# A helical minibinder against a DUF465 protein

The starting design was a 75-residue minibinder that laid its first and third helices against a mostly helical face of its target, a DUF465 domain-containing protein from Desulfonatronovibrio.

Target: MTNLPTEESAPDEIELIKKKMEDFLNQKKECQKRVRKLMAAEDPSQGIFHNQEIFALQQDSLRLEVEAEFCRKKINRLSLGYES

Starting design: NNWRFEMKKQLVKKNIRLLTRFVKEKLKDDPKVVKAVEDIETSILAAANGMTEGEEDKILKALLKKLKKVLKKLP

Here is the predicted structure of the unmutated complex.
């Protein structure tokens, strides 16, 4: 055991939500990276497209950015001291 | 040829509707916000109907920008 558990408080909750927000943004970046790879693999002259895969990844990327924005809003609300 | 682009346009429009539905479900208790999201959806769908090939990313980025403004104004 290298870490001691800490009591949860408003600053600890804010930090937890920041980590969740960063995770959403990292997942979004991975979705966008995969979209770029799929687009680069397309070859219209040979009829090679990945429309459904790109659509699904774009959908996830958009949702993840909105999730991150909800996290950002919650952080701001907690920073104003209305929690606790 | 034209129908392949039309299929891509339909997928963009589906993305718009799915994202706005997701946001409205999260915010369903605030009718003014739901209306604002619906107005954004209408505006972005109109822009999608007039988009040209290669503008897909621009349309989706515009959607996100407008939705983030709504979220910023929440209490």
């Amino acid at each position: 055991m290298t870490n001691l558990p800490t009591e949860e408080s408003a600053p600890d909750e804010i930090e937890l939500i920041k980590k969740k927000m960063e995770d959403f943004l990292n997942q979004k970046k991975e979705c966008q990276k995969r979209v770029r790879k799929l687009m680069a693999a397309e070859d219209p002259s040979q009829g090679i497209f990945h429309n459904q895969e790109i659509f699904a990844l774009q959908q996830d990327s958009l949702r993840l950015e909105v999730e991150a924005e909800f996290c950002r809003k919650k952080i701001n609300r907690l920073s104003l001291g209305y929690e606790s | 040829n034209n129908w392949r682009f039309e299929m891509k346009k339909q997928l963009v429009k589906k993305n718009i509707r799915l994202l706005t539905r997701f946001v409205k479900e999260k915010l369903k208790d605030d009718p003014k916000v739901v209306k604002a999201v619906e107005d954004i959806e209408t505006s972005i769908l109109a822009a999608a109907n007039g988009m040209t090939e290669g503008e897909e990313d621009k349309i989706l980025k515009a959607l996100l920008k407008k939705l983030k403004k709504v979220l910023k104004k929440l209490p």

Binder helix 1 ran from target Phe49 and Phe55, past Leu62 and Val66, to Phe70. Helix 3 lay alongside, meeting target Leu62, Glu65, Glu69, Phe70 and Lys73. All structures and binding effects here were computed, not measured, and may be mistaken.

## The middle of the interface

In round 1, predicted binding after R21A was on par with that of the running best, the starting design. Neither arginine nor alanine at this helix 1 position made steady contact with the target. The change was not kept.

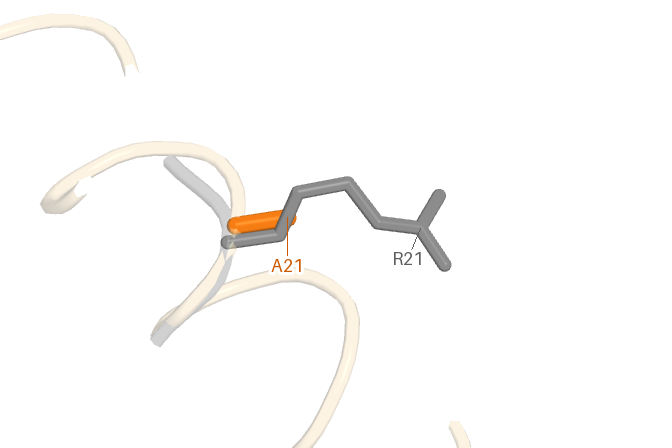
R21A, with no target residue near enough to draw; close-ups show old side chains in gray, new ones in orange and target residues in blue. Here and below, any dashes link polar atoms that lie close in one sampled model; the text counts only contacts that most of the models share.

In round 2, L19N/L64K greatly weakened predicted binding. Binder Leu19 had rested against target Leu62 and Val66, whereas asparagine reached only Leu62. On helix 3, Lys64 lost the leucine's contacts with target Leu62 and Glu65, and binder Leu60 also left Leu62. Polar side chains probably suited this hydrophobic patch poorly, though the two effects could not be separated.

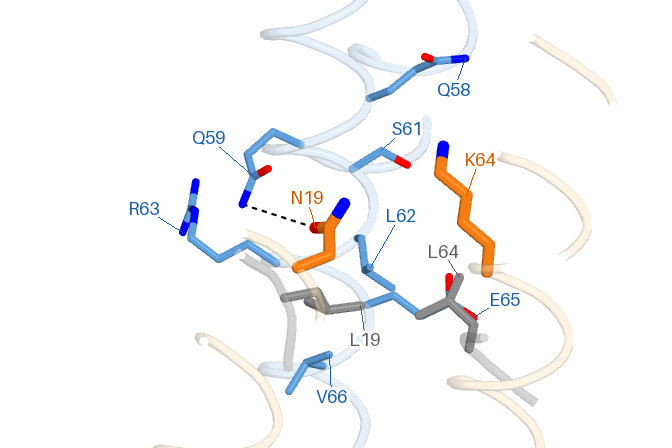
L19N/L64K beside target Leu62, Arg63, Glu65 and Val66.

The L64F variant of round 3 probably bound the target far worse, according to the model. Phenylalanine kept the leucine's partners and added target Val66, but binder Leu11 lost target Asn51. The bulky ring may have shifted the helices, suggesting that hydrophobicity alone was not enough here.

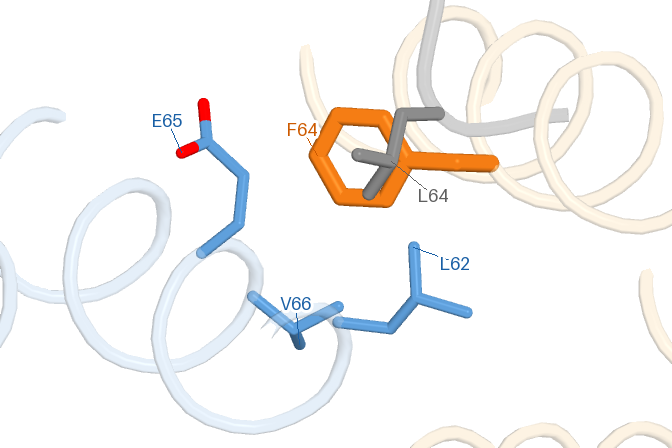
L64F with target Leu62, Glu65 and Val66.

In round 4, L64K/P75A lowered computed binding sharply. The binder could not be placed reliably, so its new contacts were unknown. Its terminal Pro75 had only grazed target Lys73, making the loss of Leu64 the likelier cause.

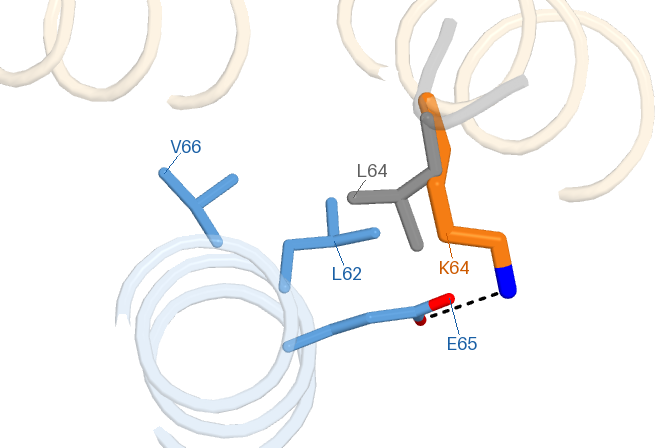
L64K with target Leu62, Glu65 and Val66.

According to the prediction, round 5's V23L variant bound far worse than the running best. Val23 in helix 1 had just brushed target Val66, while leucine pressed against both Val66 and Phe70. The added contact did not explain the loss, though crowding might have.

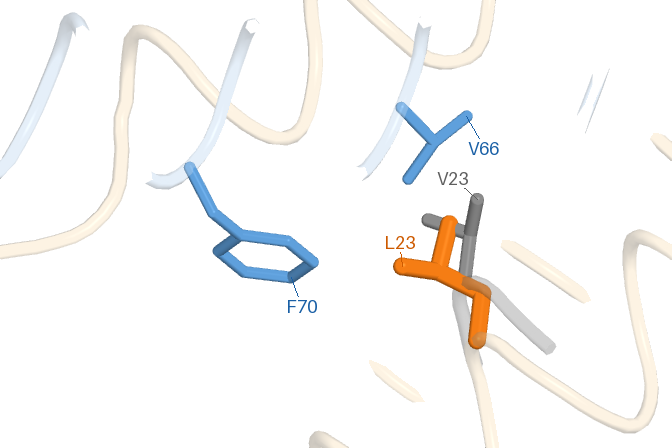
V23L with target Val66 and Phe70.

In round 6, predicted binding after F22R was far worse than that of the running best. The ring of binder Phe22 had covered target Arg63, Val66 and Glu67. Arginine formed a salt bridge to Glu67, but gave up Val66 and brought its positive charge close to Arg63. The ion pair apparently could not replace the broad nonpolar surface.

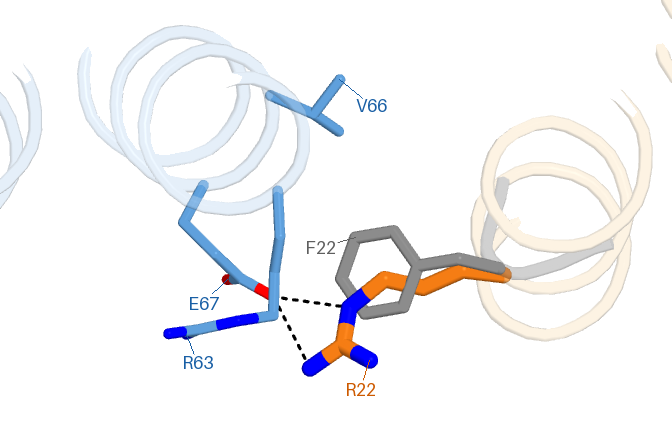
F22R with target Arg63, Val66 and Glu67.

Round 7's R4E/F22Q severely weakened modelled binding. Near the binder's N-terminus, Glu4 kept the arginine's contact with target Phe49 and added a hydrogen bond to Asn51. Binder Gln22 merely skimmed target Arg63, leaving Val66 and Glu67. Losing the ring again seemed the main cost, although R4E was not tested alone. The starting design remained the running best.

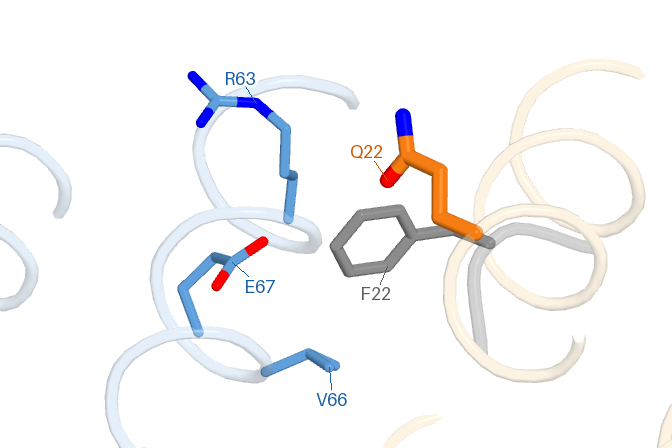
F22Q with target Arg63, Val66 and Glu67.

## Around target Phe70 and Leu62

The K26R/L71I variant of round 8 probably bound better, by the model's estimate, and became the running best. Like the lysine, binder Arg26 formed a salt bridge with target Glu67 and lay against Phe70. On helix 3, Ile71 kept the leucine's contacts with target Glu69 and Phe70. Arginine's flat guanidinium group can suit both a carboxylate and an aromatic ring, but the unchanged partners did not reveal which change helped.

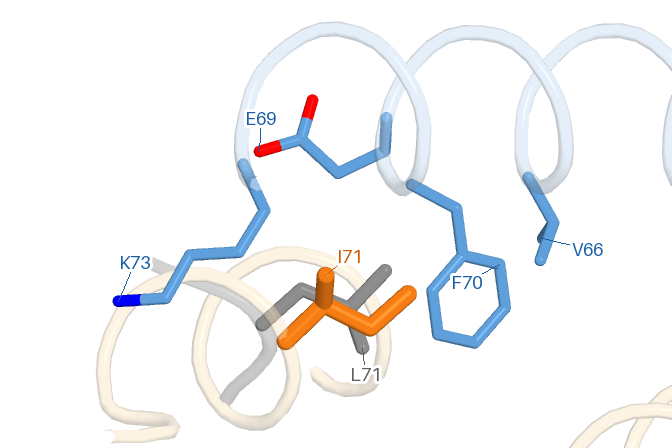
L71I with target Val66, Glu69, Phe70 and Lys73.

In round 9, R26E/L74N lowered predicted binding and was discarded. Binder Glu26 still touched target Phe70, but the salt bridge to Glu67 was gone. In the binder's tail, Asn74 preserved the backbone hydrogen bond to target Lys73, although Lys72 lost its own. Replacing a positive partner for Glu67 with a negative one was the more plausible cause.

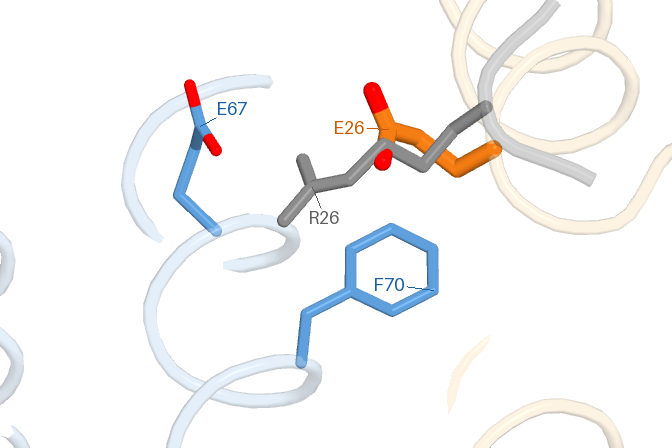
R26E with target Glu67 and Phe70.

According to the prediction, round 10's L60R variant bound better than the running best, and it took that place. Leu60 in helix 3 had touched only target Leu62. Arginine kept that contact and also reached Gln58, probably because its long aliphatic stem and polar tip suited the border of the hydrophobic patch. Across on helix 1, Asn15 gained a hydrogen bond to target Gln59, and Val23 settled against target Val66.

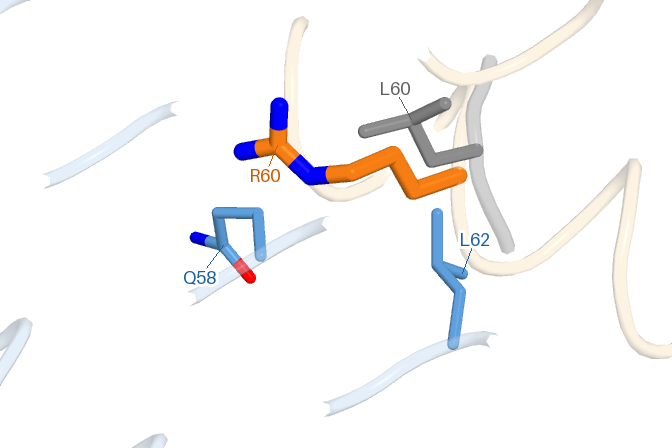
L60R with target Gln58 and Leu62.

## Target Phe55 and the flanking surfaces

In round 11, predicted binding after L11M/K72G was on par with that of the running best, which stood. Binder Met11, similar to leucine in size and hydrophobicity, still met target Asn51 and Phe55. Binder Gly72 kept the hydrogen bond to target Lys73, which ran through the backbone and needed no side chain.

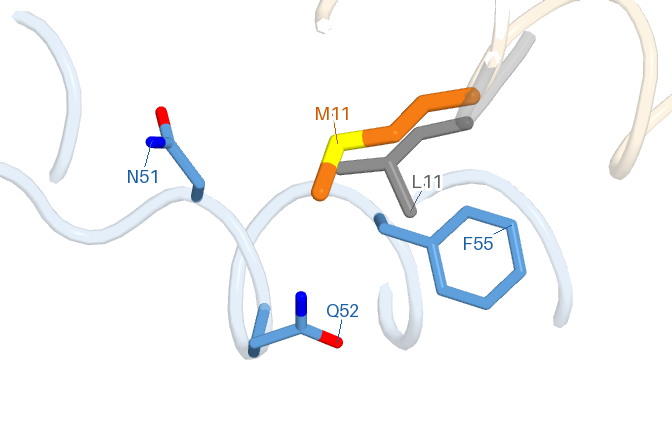
L11M with target Asn51, Gln52 and Phe55.

Round 12's K14Q/K72E left computed binding much as it was and was not kept. Binder Gln14 lay against target Phe55 as lysine had, suggesting that the methylene groups mattered more than the charge. Despite its reversed charge, binder Glu72 retained the backbone bond to target Lys73.

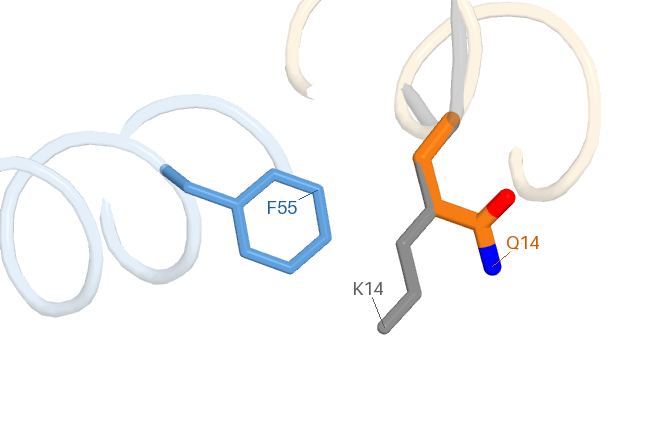
K14Q with target Phe55.

The K58A variant of round 13 probably bound about equally, as modelled, and was set aside. This position on binder helix 3 had no lasting target contact with either side chain.

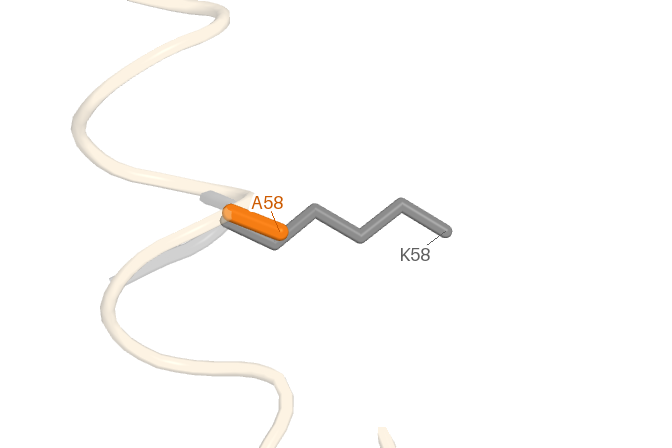
K58A, with no target residue near enough to draw.

In round 14, R60L/L64V lowered predicted binding and was dropped. Binder Leu60 lost target Gln58, and the contacts that Asn15 and Val23 had gained in round 10 disappeared. Binder Val64 still touched target Leu62 and Glu65. Undoing L60R could have accounted for the decline, so the cost of the smaller valine remained uncertain.

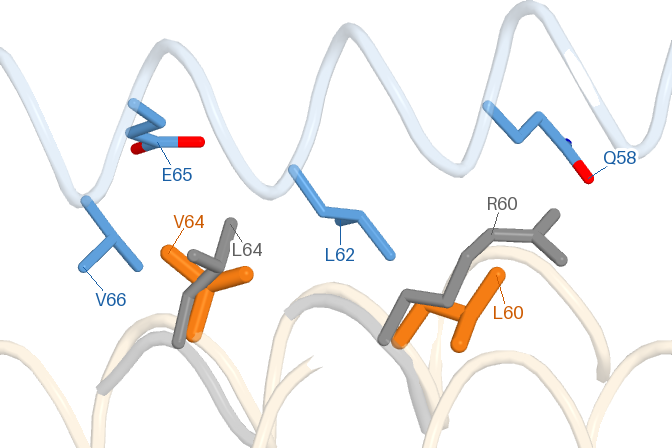
R60L/L64V with target Gln58, Leu62, Glu65 and Val66.

According to the prediction, round 15's L11M/K14Q variant bound about as well as the running best, which was retained. Both binder side chains stayed on target Phe55, and Met11 still reached Asn51. This patch seemed to accept modest changes that preserved its cover.

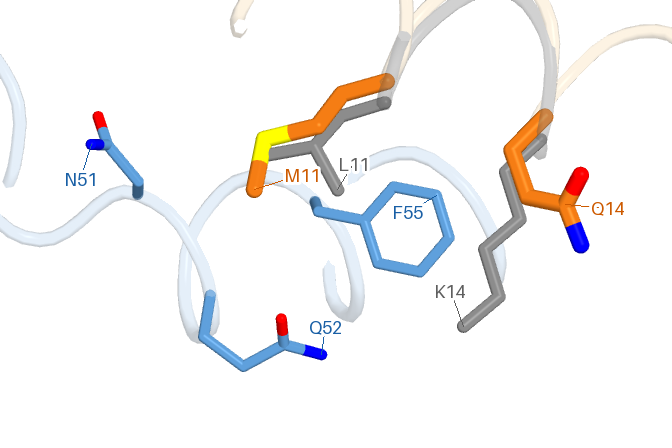
L11M/K14Q with target Asn51, Gln52 and Phe55.

In round 16, predicted binding after R4L/I71L matched that of the running best, and neither change was kept. Binder Leu4 met target Phe49 as arginine had. Binder Leu71 held target Glu69 and Phe70 but lost a contact that isoleucine had by then made with Lys73. The harmless reversal hinted that Arg26 had supplied round 8's gain, although R4L could have masked a loss.

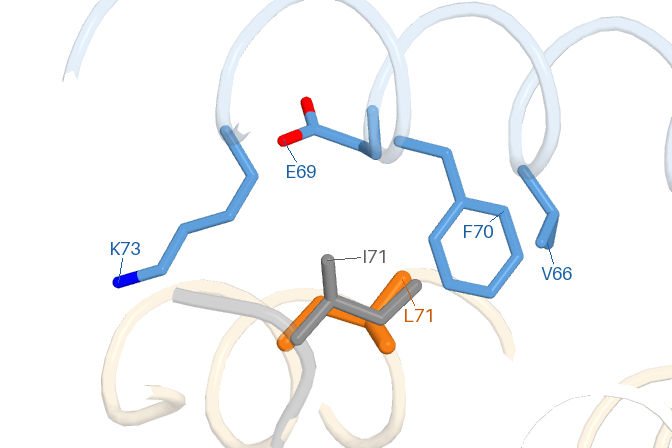
I71L with target Val66, Glu69, Phe70 and Lys73.

Round 17's L18Y/L74S left modelled binding about the same and was not adopted. In helix 1, Leu18 had touched target Phe55 and Gln59; tyrosine traded Phe55 for Arg63, and binder Asn15 lost its hydrogen bond to Gln59. Binder Ser74 added a hydrogen bond to target Lys73 as the tail's backbone bonds rearranged. Gains and losses may have cancelled.

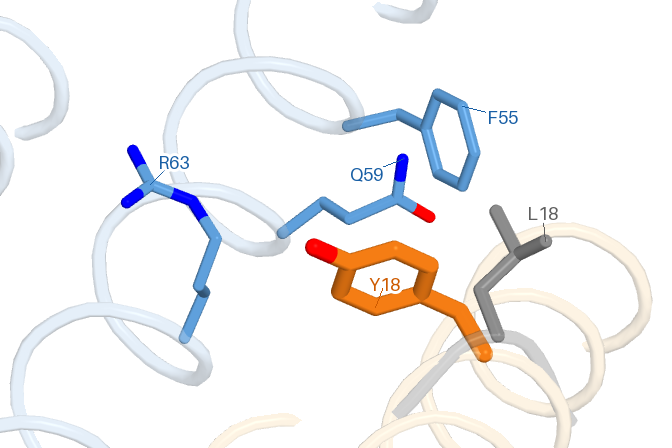
L18Y with target Phe55, Gln59 and Arg63.

The R4Y/K68Q variant of round 18 probably bound about equally, the model indicated, and was not kept. Binder Tyr4 stayed on target Phe49, reached Asn51 and hydrogen-bonded to Glu42. On helix 3, Gln68 kept target Glu69 but lost the lysine's salt bridge to Glu65. Either these effects balanced or neither mattered much.

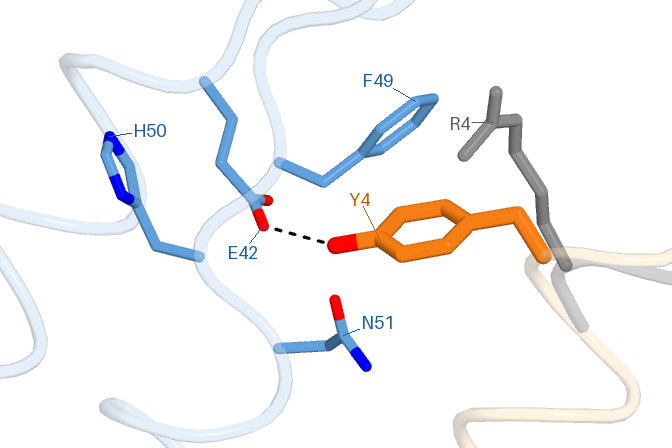
R4Y with target Glu42, Phe49, His50 and Asn51.

## What the target wants from a binder

The best design was that of round 10, carrying K26R/L60R/L71I. It was predicted to bind far better than the starting design, with a confidently modelled interface.

Final design: NNWRFEMKKQLVKKNIRLLTRFVKERLKDDPKVVKAVEDIETSILAAANGMTEGEEDKIRKALLKKLKKVIKKLP

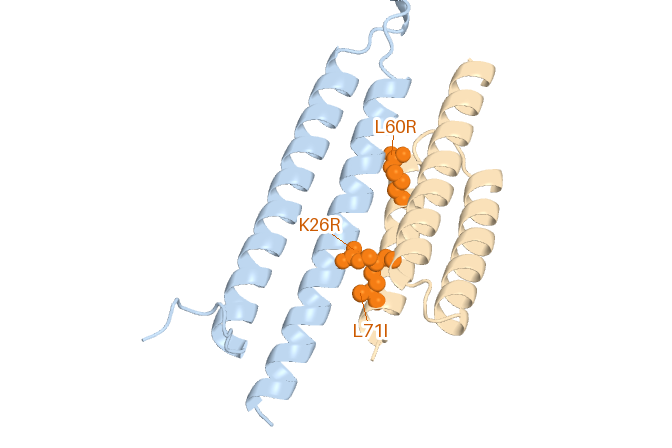
The final complex, with the target in pale blue, the binder in pale orange and the side chains that differ from the start as orange spheres.

The predictions favored close-fitting nonpolar cover over target Leu62, Val66 and Phe70: an aromatic ring at binder position 22, a small valine at 23, and leucines at 19 and 64, though Leu19 was never changed alone. At the border they favored long, positive side chains, with Arg60 reaching target Gln58 and Arg26 pairing with target Glu67. Leucine or isoleucine served at binder position 71.

Binder positions 4, 11, 14, 18, 68, 72 and 74 appeared more forgiving, and 21 and 58 accepted alanine. The predictions argued against polar replacements in the hydrophobic center, extra bulk at 23 or 64, and a negative charge facing target Glu67. Added contacts did not by themselves improve predicted binding.